Client: The target is ferrous iron transport protein A from the PVC group: MTTVHHSHQTHHPAPHHAGVPLTHTRPGQRIRVIAVDAGHALVARLCALGLTPGITAEVVAVGAGPVVLNVMGSRIVLGHGMADQVRVRLAPVASPAR

The starting nanobody, numbered sequentially along its chain, is: QVQLQESGGGLVQAGGSLRLSCAASGGTSSLKAHGWFRQAPGKEREFVAASIWGTGGTYYADSVRGRFTISRDNAKNTVYLEMNSLKPEDTAVYYCAADRGGDDGIMVLDDFDFWGQGTQVTVSS

The predicted pose of the binder on its target:
């Protein structure tokens, strides 16, 4: 009789939202950058500021146009056109209070 | 060289109002953004409000949304912060800031090019 080997049980992360434009976020949310659909020069500028796929940031403000993010302590304003080209998902909350 | 001068701070009772002014001079036509920040004793400086040219957005920290309004008088090169329904936790030194910004639609708020010296706002209960 062969012992059935199970793969290690994996922890399923919280359900992910499909990637949404950064302009569809709300202040206070933590987000993870999925993709930047912009020209090469703008992508390079965002990377230099730390906004690369996989990085998490906090949404500080969302206006009629620009979005303000906190990226590793720096507050970065992305104009509406640029913010609309950055796709994100909500990042898991590390833990609730306690 | 851009210079910023805040005024309008002072002592006010909780529930009261103040209007801060930030007069800008020296090459102001290149400015693309204005902001207000504050620093309470023992705390790090925090963002309060910003006004950005181009797409024309205004932005507020959650703690002041609905109570504070940033505005600009282009003829006077002056930016205002109308503060209503003031609370003791609004007590801080308020700093005006301005930035030339890049043309790429990206701006770093905590690294504004120009800063004022600050004006004290004290809200007593």
């Amino acid at each position: 009789m062969t012992t059935v080997h199970h793969s290690h049980q994996t922890h399923h992360p919280a359900p992910h939202h499909a990637g949404v434009p950064l302009t569809h976020t709300r202040p206070g949310q933590r987000i993870r950058v999925i993709a930047v659909d912009a020209g090469h020069a703008l992508v390079a500028r965002l990377c230099a500021l730390g906004l690369t796929p996989g990085i998490t940031a906090e949404v500080v403000a969302v206006g009629a146009g620009p979005v303000v993010l906190n990226v590793m302590g720096s507050r970065i304003v992305l104009g509406h056109g640029m913010a609309d080209q950055v796709r994100v998902r909500l990042a898991p909350v590390a833990s609730p209070a306690r | 060289q851009v210079q910023l001068q805040e005024s309008g701070g002072g002592l006010v009772q909780a529930g009261g109002s103040l209007r801060l002014s930030c007069a800008a001079s020296g090459g102001t036509s290149s400015l693309k953004a204005h902001g207000w920040f504050r620093q309470a004793p023992g705390k790090e400086r925090e963002f309060v409000a910003a006004s950005i040219w181009g797409t024309g957005g205004t932005y507020y920290a959650d703690s002041v949304r609905g109570r504070f309004t940033i505005s600009r008088d282009n003829a006077k090169n002056t930016v205002y912060l109308e503060m209503n329904s003031l609370k003791p936790e609004d007590t801080a030194v308020y700093y005006c800031a301005a930035d030339r910004g890049g043309d790429d639609g990206i701006m770093v708020l905590d690294d504004f090019d120009f800063w004022g010296q600050g004006t004290q706002v004290t809200v007593s209960s």

Consultant: All structures and binding effects here are inferred by computation rather than observed.

Client: Do I52F and G105E together confer improved recognition of the target?

Consultant: Yes, predicted recognition improves, making this the incumbent. The starting design has no reliable placement. Now F52 in CDR2 rests on target P66, V77 and G79, while E105 in CDR3 touches target G81 and M82 and hydrogen-bonds to the backbones of G79 and M82. Neither substitution can be credited alone.

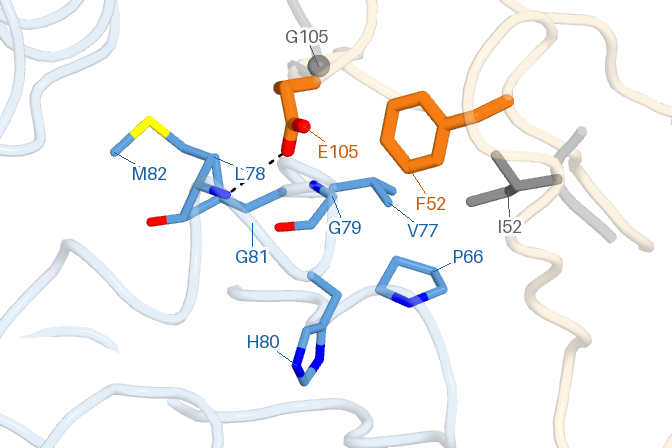
I52F and G105E near target P66, V77, G79 and M82, with old side chains gray, new ones orange and target residues blue. The close-ups each come from a single predicted structure, whose polar contacts are dashed; the text goes by what most predictions agree on, which may be fewer bonds.

Client: Claim: the I106L variant and the incumbent bind about equally. True or false?

Consultant: True, about equally in the prediction, so the incumbent stays. This CDR3 residue trades target L42, L46 and L78 for L49 and M82, plausibly one hydrophobic fit for another.

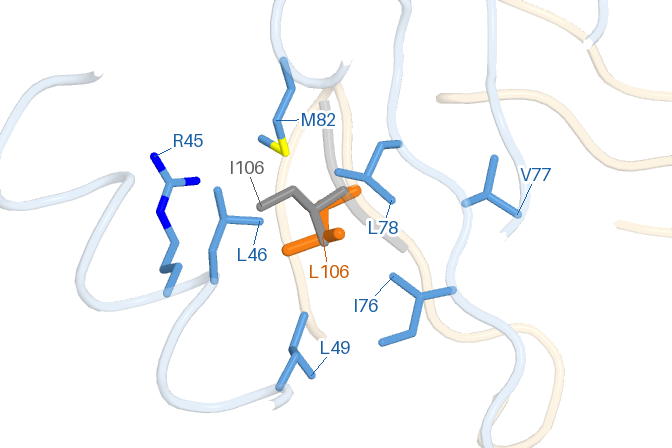
I106L beside target L46, L49, L78 and M82.

Client: Can you tell me whether F52Y damages the interface?

Consultant: Yes, predicted binding suffers, and I52F/G105E stands. Phenylalanine lies against target P66, V77 and G79; with tyrosine, no dependable pose emerges. The added hydroxyl may be unwelcome on that nonpolar patch.

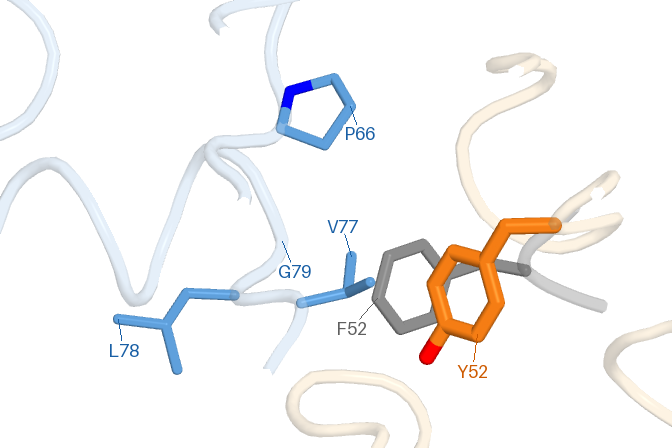
F52Y beside target P66, V77 and G79.

Client: True or false: relative to the incumbent, F52L with G102A would favor binding.

Consultant: False; the pair is expected to disfavor it and is dropped. The pose becomes uncertain. Leucine may cover the target's P66 patch less well than a flat ring, but alanine could also constrain CDR3, where G102 only grazes target R45.

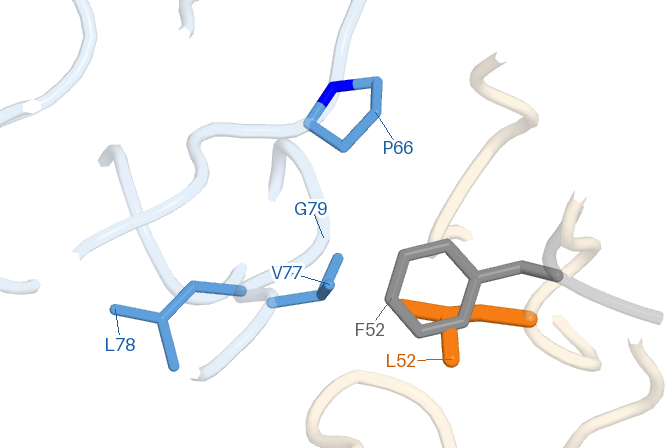
F52L near target P66, V77 and G79.

Client: Does combining D103E and I106Q weaken binding?

Consultant: Yes, greatly, by prediction, so neither is kept. In the incumbent, D103 touches target L42, and I106 nestles among target L42, L46 and L78. The variant has no convincing pose. A polar amide among leucines is a plausible cause, though D103E may contribute.

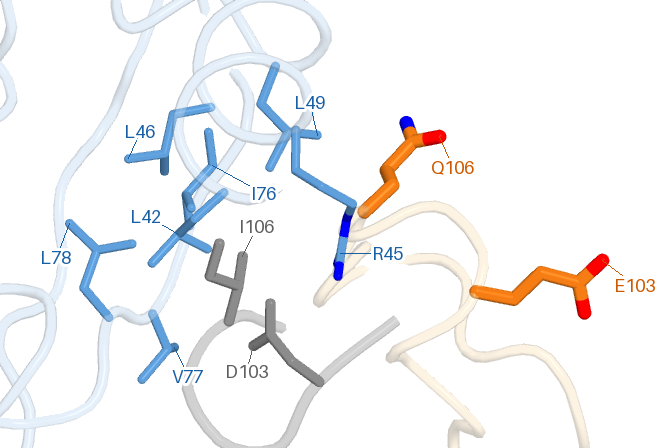
D103E and I106Q overlaid on the earlier pose, near target L42, L46 and L78.

Client: True or false: Y59E with I106R would cost the binder some of its binding.

Consultant: True, much of the predicted binding goes, along with any trustworthy pose, and the incumbent remains. Y59 in CDR2 normally covers target A61 and V68. Both substitutions put charges where nonpolar surfaces meet, so either could be responsible.

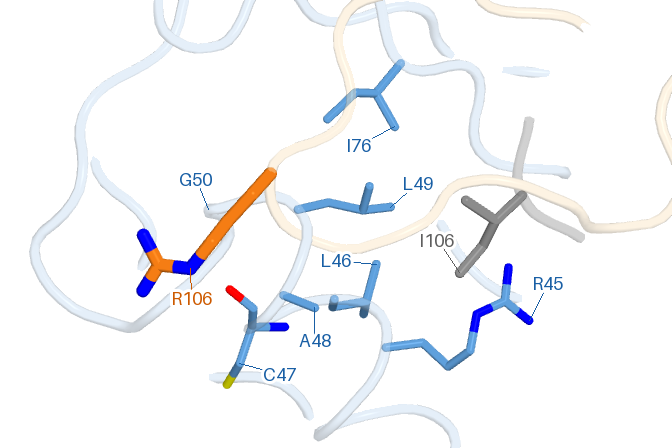
I106R overlaid on the earlier pose, near target R45, L46 and L49.

Client: Does D104F improve recognition of the target?

Consultant: Yes, modelled recognition improves greatly, and this becomes the incumbent. The CDR3 aspartate has no lasting target contact, whereas phenylalanine settles against A41, L42, R45 and M82 on the target's helices. Burying that surface apparently outweighs the loss of binder E105's contacts with target G81 and M82.

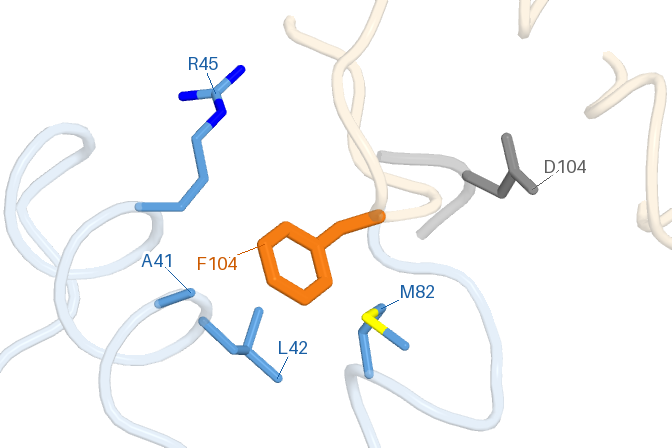
D104F beside target A41, L42, R45 and M82.

Client: Claim: with F104 present, the I106L variant and the incumbent bind about equally. True or false?

Consultant: False; the variant is predicted to bind worse, so I106 stays. Leucine keeps target L46 and L78 and adds R45 and L49. Binder Y59 gains target P66, while binder F52 loses target L78. These contacts don't clearly explain the decline, but a substitution's effect evidently depends on its background.

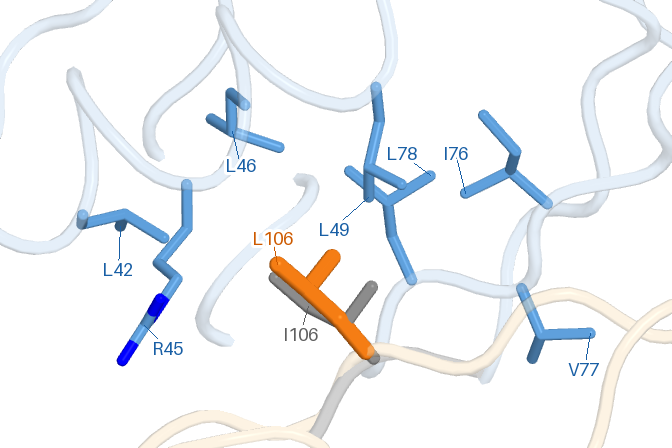
I106L among target R45, L46, L49 and L78.

Client: Would you be able to tell me whether F104V harms the interface?

Consultant: Yes, computed binding suffers badly, and F104 stays. No reliable pose remains. Valine is hydrophobic too, but probably too short to span target A41, L42, R45 and M82 as the ring does.

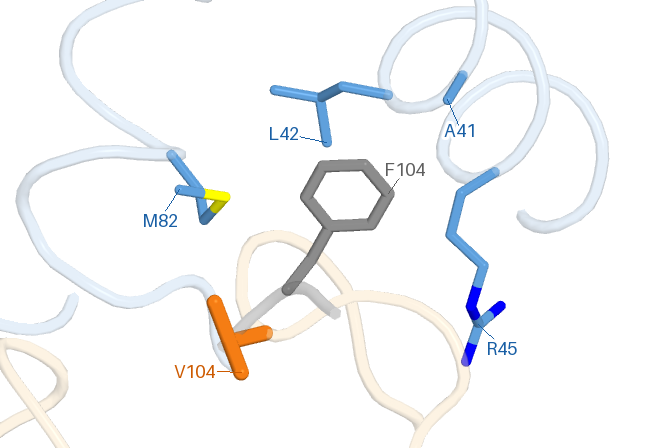
F104V overlaid on the earlier pose, near target A41, L42, R45 and M82.

Client: True or false: G57S with R100P would favor binding over the incumbent.

Consultant: False; the predictions disfavor the pair, and it is set aside. In CDR2, G57 brushes target A64 and P66, and serine brushes only P66. Position 100 makes no consistent target contact either way, yet binder F52 loses target L78 and G79. Proline might reshape CDR3 and shift the fit indirectly.

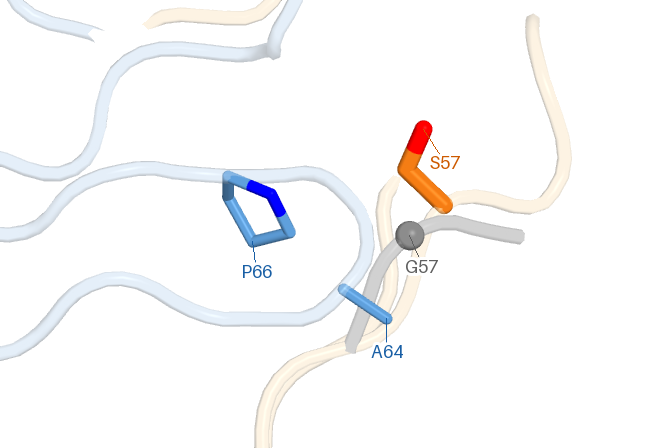
G57S near target A64 and P66.

Client: Do Y59F and L109Q weaken binding?

Consultant: Yes, sharply in the model, leaving the pose unresolved and the incumbent unchanged. L109 in CDR3 pairs its backbone with target R75 and leans on R75 and V77. Glutamine may suit that strand surface poorly, although Y59 also loses its hydroxyl near target A61 and V68.

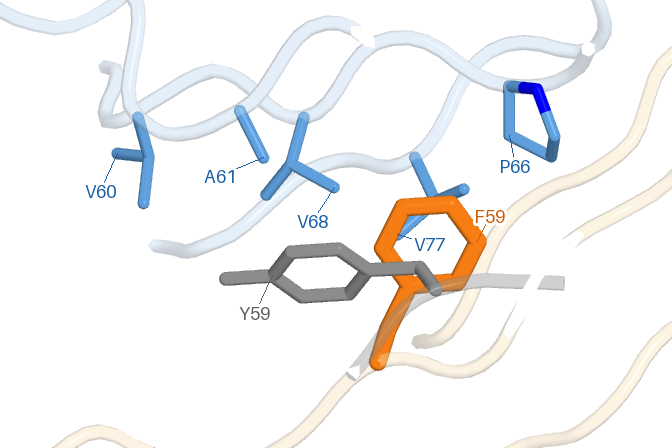
Y59F near target A61, V68 and V77.

Client: True or false: F52Y with Y59W would cost some binding.

Consultant: True, predicted binding falls, so both are discarded. Tryptophan keeps Y59's contacts with target A61 and V68. Tyrosine at 52 keeps target V77 and gains P66, but gives up L78 and G79. That fits the earlier F52Y result, without clearing tryptophan.

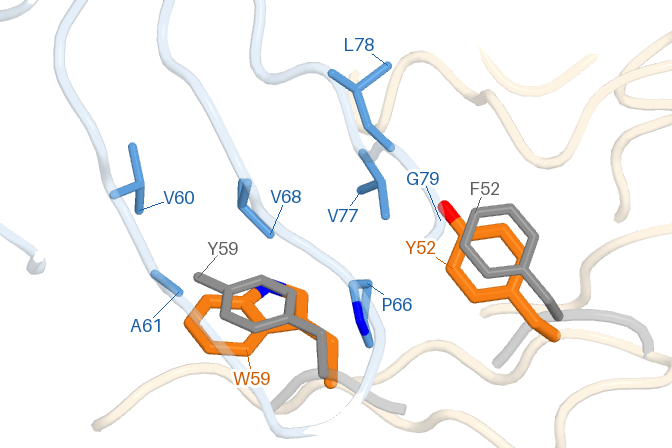
F52Y and Y59W near target A61, P66, V68 and V77.

Client: Does G57S alone confer improved recognition?

Consultant: No; predicted recognition is essentially unaffected, and the incumbent holds. Glycine's faint contacts with target A64 and P66 disappear, as does binder F52's contact with target L78. This suggests that the earlier G57S/R100P decline comes from proline or the combination.

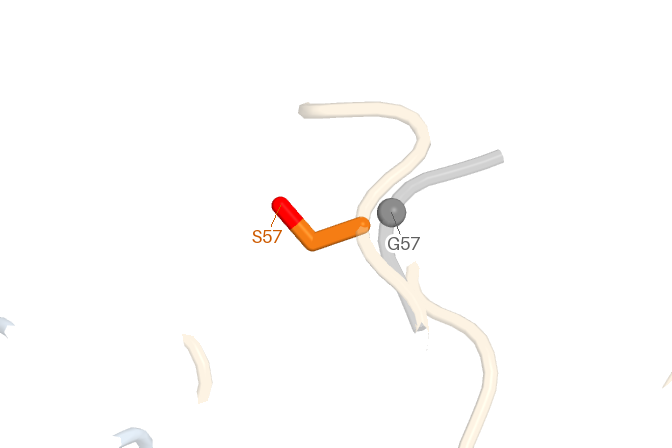
G57S with the old binder overlaid on the new pose, and no target residue near enough to draw.

Client: Claim: the I106L/D110M variant and the incumbent bind about equally. True or false?

Consultant: False; it is expected to bind far worse, has no credible pose, and is rejected. I106L, beside target L46 and L78, is already unfavorable in this background. Methionine also removes the salt bridge from CDR3's D110 to target R75, though that needn't be what deepens the loss.

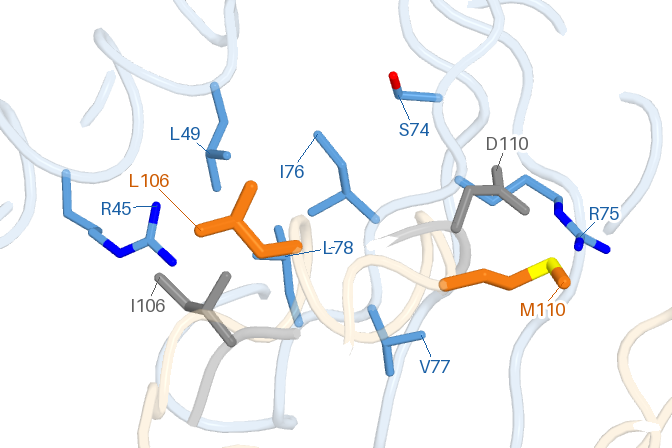
I106L and D110M overlaid on the earlier pose, near target L49, R75 and L78.

Client: Can you say whether T58Y with V108Y damages the interface?

Consultant: Yes, modelled binding suffers severely, so neither carries forward. T58 in CDR2 skims target G63, A64 and P66; V108 in CDR3 skims target L49, R75 and I76. With the tyrosines, placement is unreliable. Perhaps one or both sites lack room for a ring.

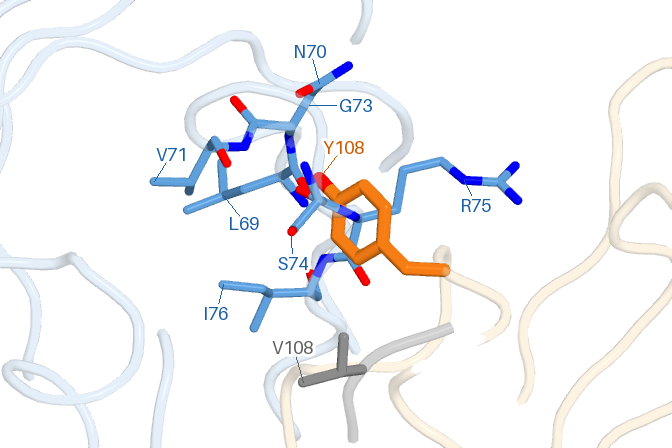
V108Y overlaid on the earlier pose, near target S74, R75 and I76.

Client: True or false: relative to the incumbent, K32N with D110N would favor binding.

Consultant: True, by prediction, and this is the new incumbent. Position 32 in CDR1 has no persistent target contact before or after. N110 gives up the salt bridge to target R75 and only grazes target G73. The contacts don't explain the gain, but that bridge appears dispensable, at least alongside K32N.

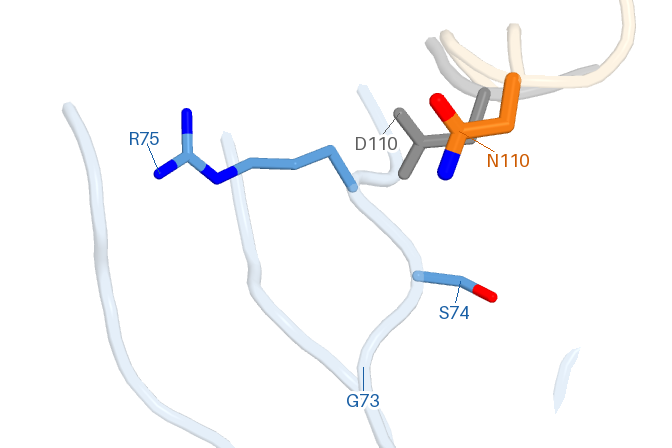
D110N near target G73, S74 and R75.

Client: Do F104A and I106V weaken binding?

Consultant: Yes, predicted binding drops steeply, with no dependable pose, so the incumbent stays. Alanine removes the ring lying on target A41, L42, R45 and M82, while valine shortens the side chain reaching target L46 and L78. Lost hydrophobic coverage is the likely reason, though their shares are unknown.

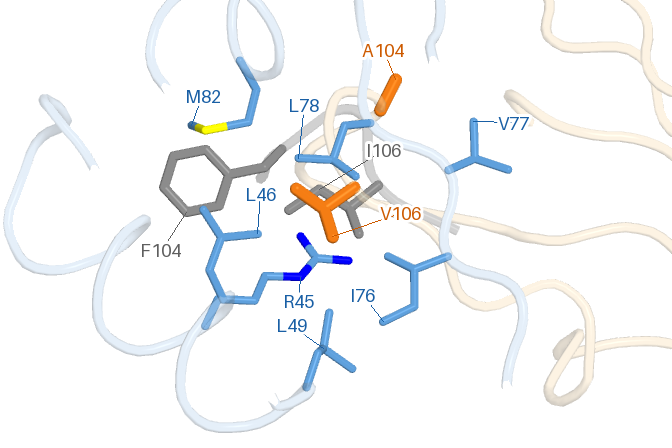
F104A and I106V near target R45, L46, L78 and M82.

Client: Which design is best overall?

Consultant: The one carrying K32N, I52F, D104F, G105E and D110N: QVQLQESGGGLVQAGGSLRLSCAASGGTSSLNAHGWFRQAPGKEREFVAASFWGTGGTYYADSVRGRFTISRDNAKNTVYLEMNSLKPEDTAVYYCAADRGGDFEIMVLNDFDFWGQGTQVTVSS

It is predicted to bind far better than the start, with moderate confidence in its interface.

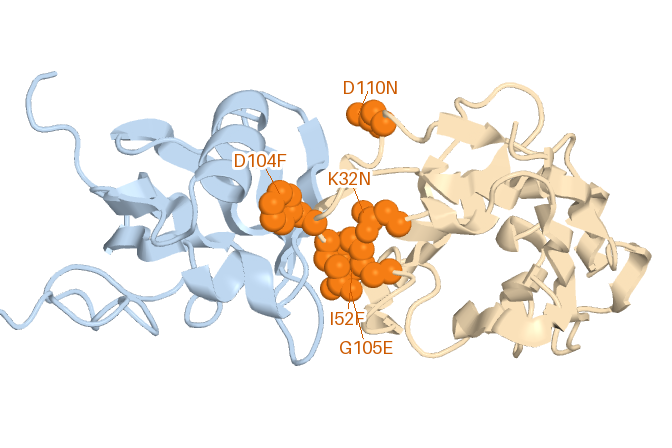
The final complex, with the target pale blue, the binder pale orange and side chains differing from the start as orange spheres.

Client: What does this target want from a binder?

Consultant: The predictions favor hydrophobic coverage around a backbone pairing. Binder E105, M107 and L109 form backbone hydrogen bonds with target G79, V77 and R75, respectively, and the nonpolar M107 and L109 both lie against V77.

On the target's helical side, they favor phenylalanine at binder position 104, covering A41, L42, R45 and M82, and isoleucine at 106, against L46 and L78. They also favor phenylalanine at 52, over target P66, V77, L78 and G79, and retaining tyrosine at 59, over target A61 and V68. A salt bridge to target R75 looks optional.

They disfavor a small side chain at 104, tyrosine at 52, and leucine at 106 once F104 is present. On evidence from paired substitutions only, they also argue against polar or charged residues at 106 and 109, a charge at 59, bulky rings at 58 and 108, and proline at 100.